# Reshaping an antibody Fv against bacterial S23 ribosomal protein

Our target was a bacterial S23 ribosomal protein, possibly a single domain of it: MRSHRQLTVWQRAIELAFAIYDLTKHFPPDEHFGLTSQLRRAAVSIPSNIAEGQSRDTRGEFRHFLGISRGSLAELQTQLVLAKGLHLGDPTAIDNCESLATEVTLMLIALQNSLPKQ

Our starting binder was an antibody Fv, with heavy (HC) and light (LC) variable domains: VH: DVQLQESGPSLVKPSQTLSLTCSVTGDSISRGKWSWIRKFPGNRLEYMGYVFLNGLPFYNPSLKSRISITRDTSKNQYYLDLNSVTTEDTATYYCANTSRQYWGQGTLVTVSA VL: DIVLTQSPATLSVTPGNSVSLSCRASQSVDISLHWYQQKSHESPRLLIKFASLRLSGIPSRFSGSGSGTDFTLSINSVETEDFGMYFCQQEYDEHKTFGGGTKLEIK

Here is the predicted structure of the unmutated complex.
């Protein structure tokens, strides 16, 4: 990572991904190809797109990949609402994942605001 | 239930190395960000640094030449080494995971001849 | 280096009244500003992250606001358990600087 802020949000996104894997480990087998798979895919995409954007040549490209990570965060947050409503997983773990997702969202917005449009 | 406990000497002589251990129970140090923070007399706080995934460290630039943060995942412990201490390094030292808000109770280290 | 100046240094308040604590940064830290509480003989406790995000388990009487250089921690209807030290911290750069603190004490 090239800056402290890029490194920090990437690290926090990694922690979110670990929390999602811990949460979904206890989902019933019927969800293996359902919410378990979808939550894990979204959680991995967030730090992956932060890292990919950081490896690109321009701040505009970096800003774009941060937008993709925010999209994956919105998807993950929706999937957590579904998991909560379906009583999947530990409710305290779901609340923790929601809190982490909010923190990563705020970090991504702040990082994007530090970059020029274009 | 996660607990962090600092251990090490309470008195260190100037020019020596201050060495502290943080013992962690209830969570694995192979995941997350594990930090050292100190509080000076007069209630000033300083963020010293951390170790993250695969033992990768980060050091506050003001301490970079004197500080080392390492870990031993088999013991679930991580360590602070602060070289060439002076009386200005007298402080209460905390180990912490600030992302998860896990904190040790703090240990007072006095640097005195 | 980024310097965080907290004011006032000491704030005396009667329980039940509301207070505001100020943190001013020497340069913009955007929203990368956190608030900690530390009571006597306890470890620091994070209250507010990223200027306004209250952590789970923190009473709703605590709120944070601000961006850039000027930040405020507000405590509505102070309770006796709220007395102690309050620190702001920036996470904009690698120093992760803390402010000098505000002591909240009973009037």
């Amino acid at each position: 990572m090239r800056s402290h802020r890029q490194l920090t949000v990437w690290q926090r996104a990694i922690e979110l991904a670990f929390a999602i894997y811990d949460l979904t480990k206890h989902f019933p087998p019927d969800e293996h190809f359902g919410l378990t798979s979808q939550l894990r895919r979204a959680a991995v995409s967030i730090p992956s797109n932060i890292a990919e954007g950081q490896s690109r040549d321009t701040r505009g490209e970096f800003r774009h990949f941060l937008g993709i990570s925010r999209g994956s965060l919105a998807e993950l947050q929706t999937q957590l609402v579904l998991a909560k409503g379906l009583h999947l997983g530990d409710p305290t773990a779901i609340d923790n994942c929601e809190s982490l997702a909010t923190e990563v969202t705020l970090m991504l917005i702040a990082l994007q605001n530090s970059l020029p449009k274009q | 239930d996660v607990q962090l406990q600092e251990s090490g000497p309470s008195l260190v002589k100037p020019s020596q190395t201050l060495s502290l251990t943080c013992s962690v129970t209830g969570d694995s140090i192979s995941r997350g960000k594990w930090s050292w923070i100190r509080k000076f007399p007069g209630n000033r706080l300083e963020y010293m640094g951390y170790v993250f995934l695969n033992g990768l460290p980060f050091y506050n630039p003001s301490l970079k030449s004197r500080i080392s943060i390492t870990r031993d995942t088999s013991k679930n412990q991580y360590y602070l080494d602060l070289n060439s201490v002076t009386t200005e390094d007298t402080a209460t030292y905390y180990c912490a995971n600030t992302s998860r808000q896990y904190w040790g109770q703090g240990t007072l280290v006095t640097v005195s001849a | 280096d980024i310097v965080l100046t907290q004011s006032p240094a000491t704030l005396s308040v009667t329980p039940g009244n509301s207070v505001s604590l100020s943190c001013r940064a020497s340069q913009s830290v955007d929203i990368s500003l956190h608030w900690y509480q530390q009571k006597s003989h306890e470890s620091p406790r994070l209250l507010i992250k990223f200027a306004s995000l209250r952590l789970s388990g923190i009473p709703s009487r605590f709120s944070g606001s601000g961006s850039g250089t000027d930040f405020t921690l507000s405590i509505n209807s102070v309770e006796t358990e709220d007395f102690g030290m309050y620190f702001c911290q920036q996470e904009y750069d690698e120093h992760k600087t803390f402010g000098g603190g505000t002591k909240l004490e009973i009037k």

Each chain is numbered sequentially, and residues without an HC or LC label belong to the target. All the structures and outcomes you will meet here were computed, and none was measured.

The site was helical and drew on two stretches of the target. Along the first, from H4 to D22, the HC contacted Q11, R12, E15, F18 and D22, while LC CDR-L3 met H4 and R5. Along the second, from N96 to S114, the LC covered T102, E103, L106, M107 and A110. Each mutant was compared with the parent sequence, meaning the best design up to that point.

## LC L53N

The binder bearing LC L53N was predicted to engage the target less tightly than the parent sequence did. In CDR-L2, the leucine had rested against T102 and L106, whereas asparagine only grazed L106. A polar amide was probably a poor cover for this greasy patch.

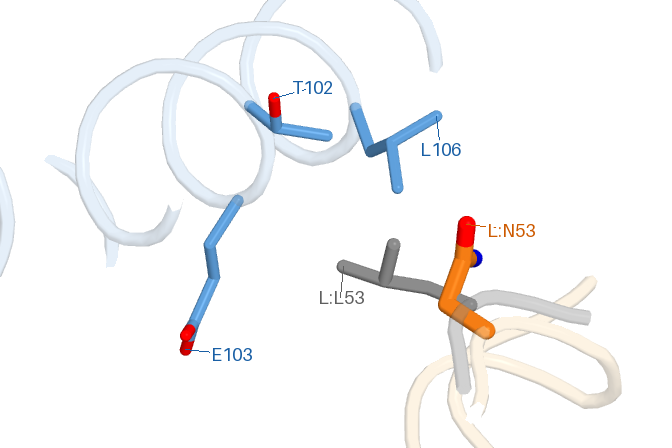
LC L53N near T102, E103 and L106, with the old side chain in gray, the new one in orange and target residues in blue. Dashes in these pictures mark polar contacts in a single prediction; the text goes by what most predictions agree on, which may be fewer bonds.

## HC S99G and LC E94K

Together, HC S99G and LC E94K yielded a binder with a far weaker predicted grip. HC S99, in CDR-H3, had hydrogen-bonded to E15 and, through its backbone, to R12; glycine held no lasting contact. LC K94 still lay against H4, as the glutamate had, and HC K33 now sat near the like-charged R12. A looser loop or the charge reversal could have been responsible, but we could not separate them.

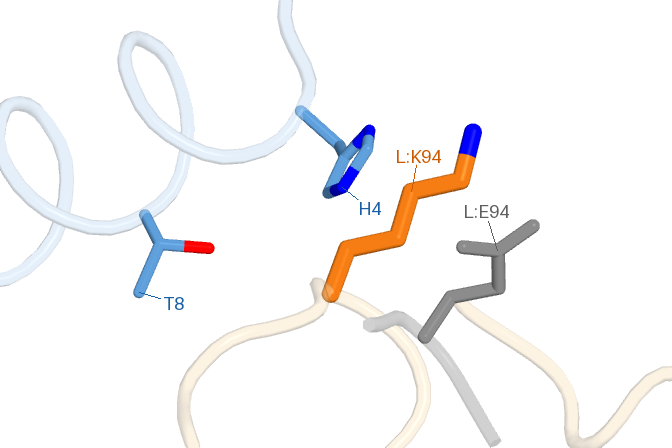
LC E94K beside H4 and T8, with the old binder laid onto the new pose.

## LC E91S

For LC E91S, the computed consequence was a large loss in binding. This CDR-L3 glutamate had made a backbone hydrogen bond to H4, and serine made no persistent contact. Serine has the same backbone, so the effect was presumably indirect: the long, acidic side chain may have positioned the loop beside a basic stretch of the target.

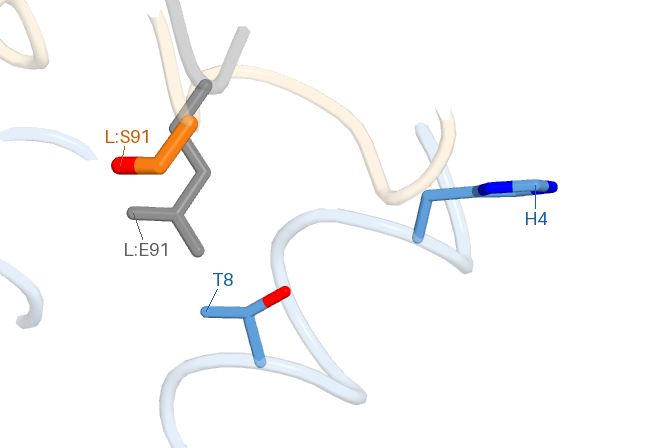
LC E91S with H4 and T8.

## LC Y92E and LC D93H

In the modelled complex, the mutant with LC Y92E and LC D93H bound less favorably than the parent sequence. The tyrosine had leaned on R5, and the aspartate's backbone had bonded to H4. Both contacts vanished, leaving LC E92 skimming A110 and S114, and LC H93 skimming T8. Either substitution might have loosened CDR-L3's hold.

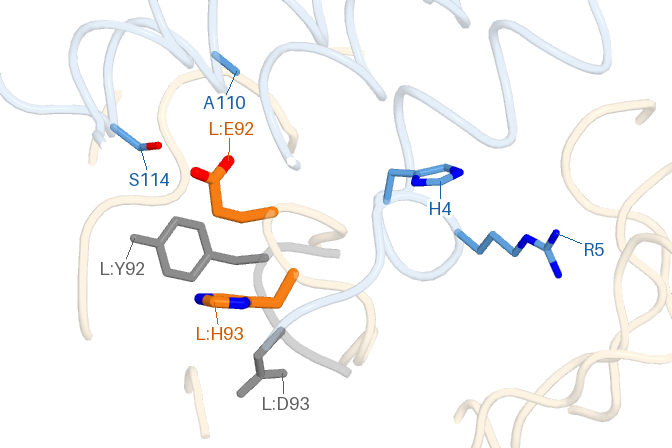
LC Y92E and LC D93H among H4, R5, A110 and S114.

## HC F52M and LC E94Q

With HC F52M and LC E94Q, the binder was expected to engage the target much less tightly. The CDR-H2 phenylalanine had pressed against Q11, and the glutamate against H4. The mutant could not be placed reliably, so we had no new contacts to read. It had given up both a rigid ring and a negative charge, and either might have mattered.

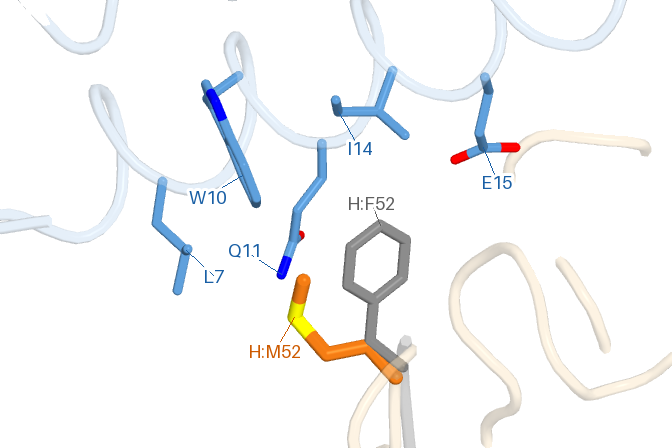
HC F52M laid onto the earlier design's pose, near L7, W10, Q11, I14 and E15.

## HC Y50R and LC D93Y

HC Y50R with LC D93Y gave a far less firm predicted grip. HC Y50, in CDR-H2, had both packed against Q11 and hydrogen-bonded to it, but arginine scarcely reached it. LC Y93 traded the backbone bond to H4 for packing on Q6 and L7. The binder shifted, and HC K33 lost its bond to Q11 while gaining a salt bridge to E15. Apparently the new contacts did not repay the old ones.

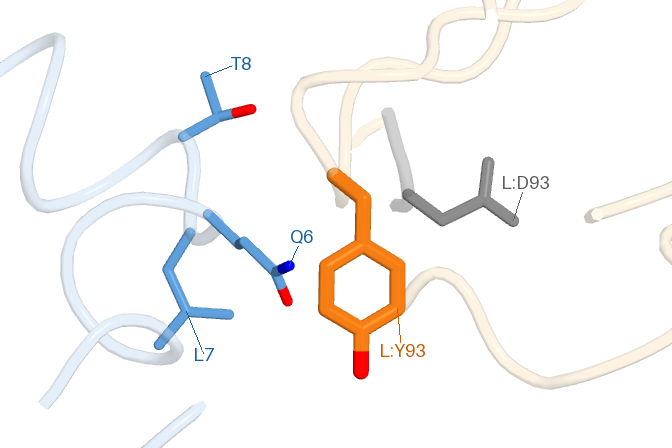
LC D93Y beside Q6, L7 and T8, with the old binder laid onto the new pose.

## HC K33N and LC F50T

The modelled effect of HC K33N plus LC F50T was a loss in binding. In CDR-H1, the lysine's hydrogen bond to Q11 gave way to a glancing contact with E15. In CDR-L2, the phenylalanine had covered L106 and M107, while threonine lay against E103. The pose moved, and LC L53 also left L106. Uncovering that hydrophobic patch was one plausible cost, and releasing Q11 another.

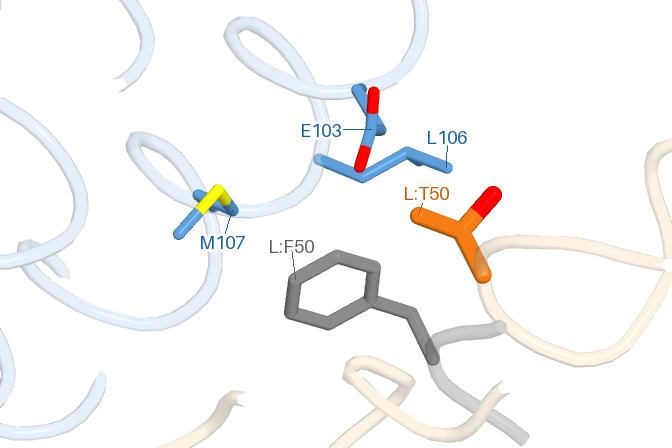
LC F50T with E103, L106 and M107.

## LC I31V

The LC I31V mutant bound more favorably in the model and became the new parent sequence. Isoleucine in CDR-L1 had contacted A110; valine, one carbon smaller, contacted L106 instead. Around it, LC D30 gained a hydrogen bond to N113, LC E91 settled against M107 and HC K33 against Q11, although LC L53 lost L106. The trimmed side chain perhaps let the LC seat itself better along the helix.

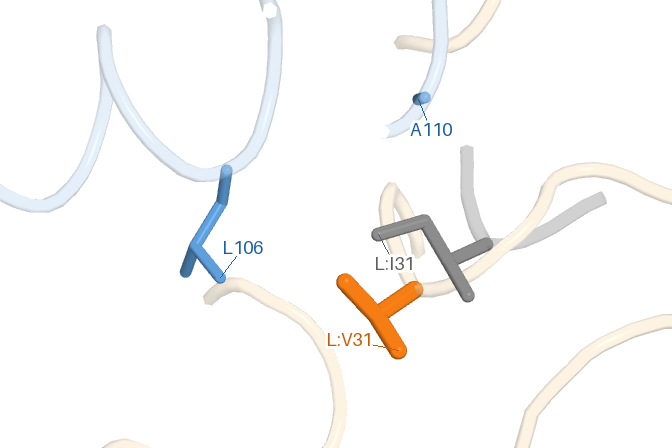
LC I31V with L106 and A110.

## LC V31I and LC Y92L

The binder carrying LC V31I and LC Y92L was predicted to engage less tightly than this new parent. The restored isoleucine stayed on L106. The tyrosine had by now been hydrogen-bonding to R5 as well as packing against it, and leucine did neither, merely brushing A110. That suggested a role for the polar aromatic, but undoing the valine could also have explained the decline.

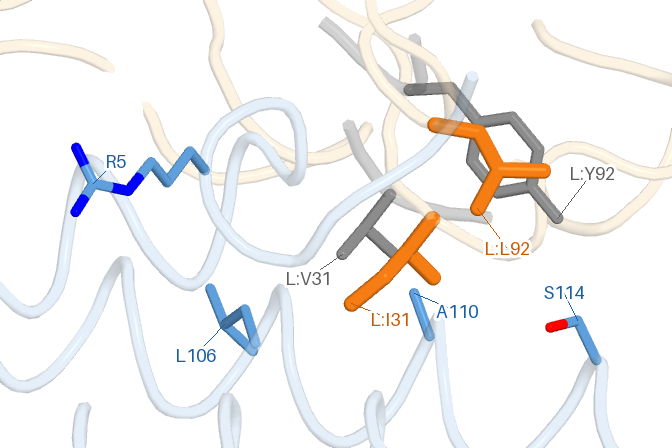
LC Y92L and LC V31I with R5, L106, A110 and S114.

## HC F52N

HC F52N yielded a binder whose computed grip was far weaker. In the parent, the ring nestled against W10, Q11 and I14; with asparagine, no trustworthy pose emerged. This time the substitution stood alone, and a small polar group seemed unable to replace a broad hydrophobic face.

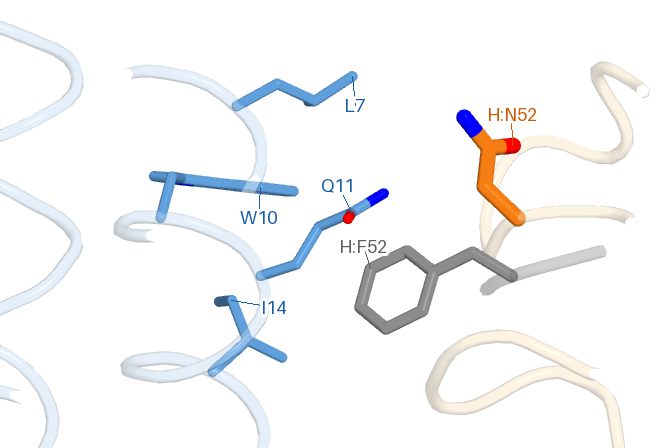
HC F52N near L7, W10, Q11 and I14.

## HC S99A

HC S99A made essentially no difference to predicted binding, and we kept the serine. Its hydrogen bond to E15 disappeared, and alanine only brushed R12 and E15. That bond was evidently worth little here, which cautions us against blaming it for the earlier result with glycine.

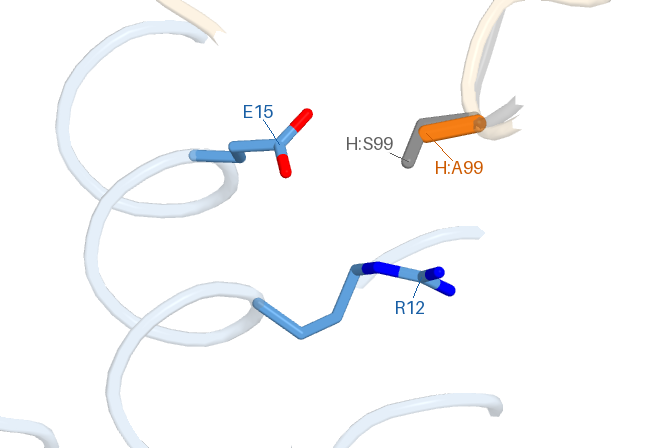
HC S99A beside R12 and E15.

## LC D30R and LC D93H

In the modelled complex, LC D30R with LC D93H bound far less favorably. Like the aspartate, LC R30 lay on A110 and bonded to N113, though now to its backbone. LC position 93 went from grazing H4 and T8 to bonding with T8 and S114 and packing on L111. Those richer contacts did not explain the outcome. The cost may have come from LC Y92 losing R5, or from removing acidic side chains.

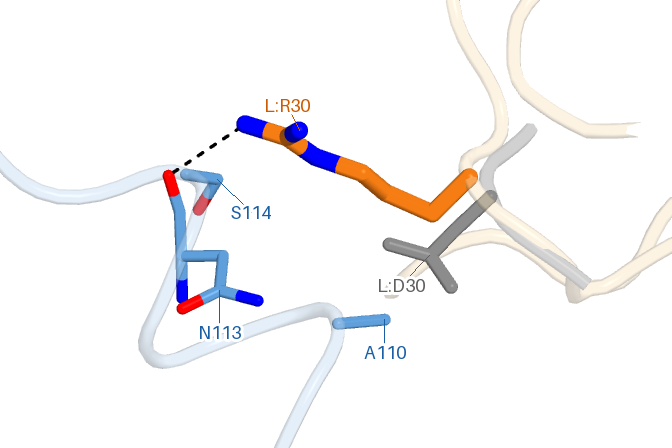
LC D30R with A110, N113 and S114.

## HC S99R and LC D93E

The binder bearing HC S99R and LC D93E was predicted to engage the target more tightly, and it became the parent sequence. Where serine had offered a hydrogen bond, arginine formed a salt bridge with E15 and packed along R12, E15 and L100, despite R12's like charge. LC E93 reached R5, whereas aspartate had only skimmed H4 and T8. Longer side chains plausibly suited both spots, though neither substitution was tested alone.

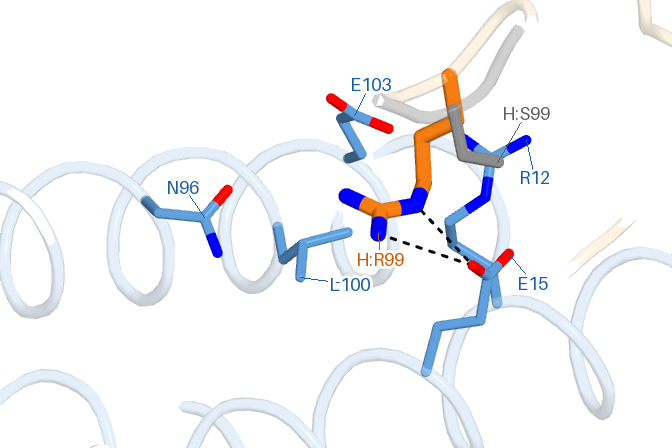
HC S99R among R12, E15, N96, L100 and E103.

## HC F52L

HC F52L left a binder with a much weaker expected grip. Leucine kept the contact with Q11 but lost I14, and HC R99 no longer packed against E15. Hydrophobicity alone was apparently not enough; the ring's size and flatness probably counted too.

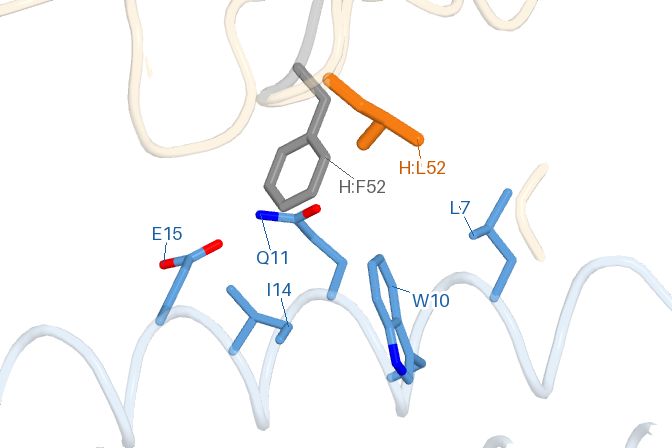
HC F52L near L7, W10, Q11, I14 and E15.

## HC F52H and HC L53R

For HC F52H with HC L53R, the computed consequence was a large loss in binding. These CDR-H2 neighbors had covered Q11 and I14, and F18, respectively, and the mutant found no dependable pose. A smaller, polar ring and a charged side chain were both likely mismatches for that largely nonpolar surface, though we could not apportion the effect.

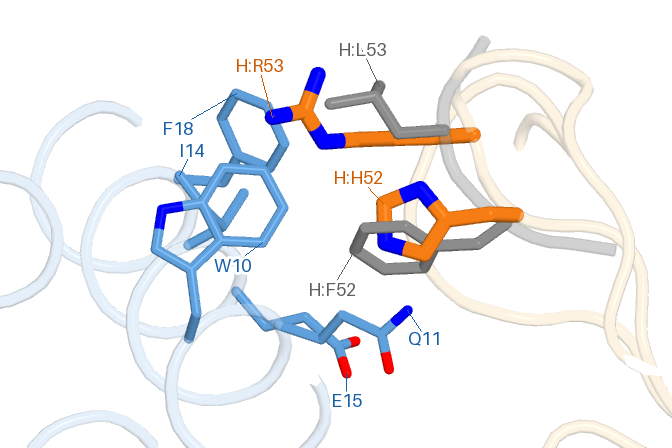
HC F52H and HC L53R laid onto the earlier design's pose, near W10, Q11, I14, E15 and F18.

## What this target wants from a binder

The best design overall carried LC I31V, HC S99R and LC D93E. It was predicted to bind better than the start, with a confidently modelled interface.

Its sequence was: VH: DVQLQESGPSLVKPSQTLSLTCSVTGDSISRGKWSWIRKFPGNRLEYMGYVFLNGLPFYNPSLKSRISITRDTSKNQYYLDLNSVTTEDTATYYCANTRRQYWGQGTLVTVSA VL: DIVLTQSPATLSVTPGNSVSLSCRASQSVDVSLHWYQQKSHESPRLLIKFASLRLSGIPSRFSGSGSGTDFTLSINSVETEDFGMYFCQQEYEEHKTFGGGTKLEIK

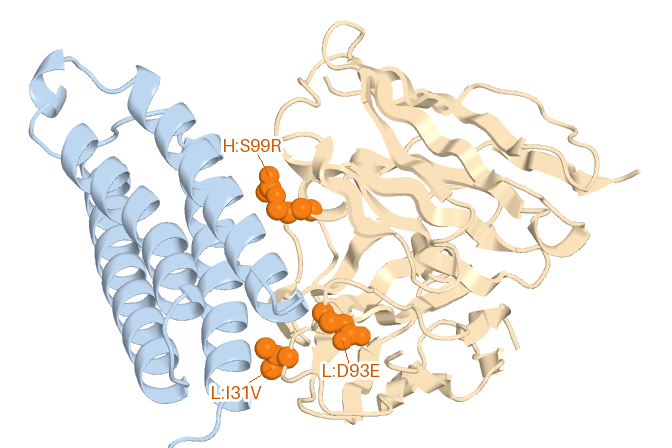
The whole final complex, with the target in pale blue, the binder in pale orange and the side chains that differ from the start as orange spheres.

So what did the predictions favor? Most clearly, they favored phenylalanine at HC 52, against Q11 and I14, and glutamate at LC 91, which ended in a salt bridge with R12. They preferred compact valine at LC 31, on L106, and leucine over asparagine at LC 53. As a pair, arginine at HC 99 and glutamate at LC 93 were favored for reaching E15 and R5.

Evidence from paired substitutions, which is less direct, supported keeping HC K33 and HC Y50 bonded to Q11, HC L53 on F18, LC F50 over L106 and M107, LC Y92 on R5, and acids at LC 30 and LC 94. The salt bridges from HC R31 to D22 and from LC K49 to E103 were present at both start and finish, but were never tested.

The predictions argued against replacing the interface's aromatic rings, putting polar groups on its hydrophobic patches, and stripping acidic side chains from CDR-L3, even when the mutant made new contacts.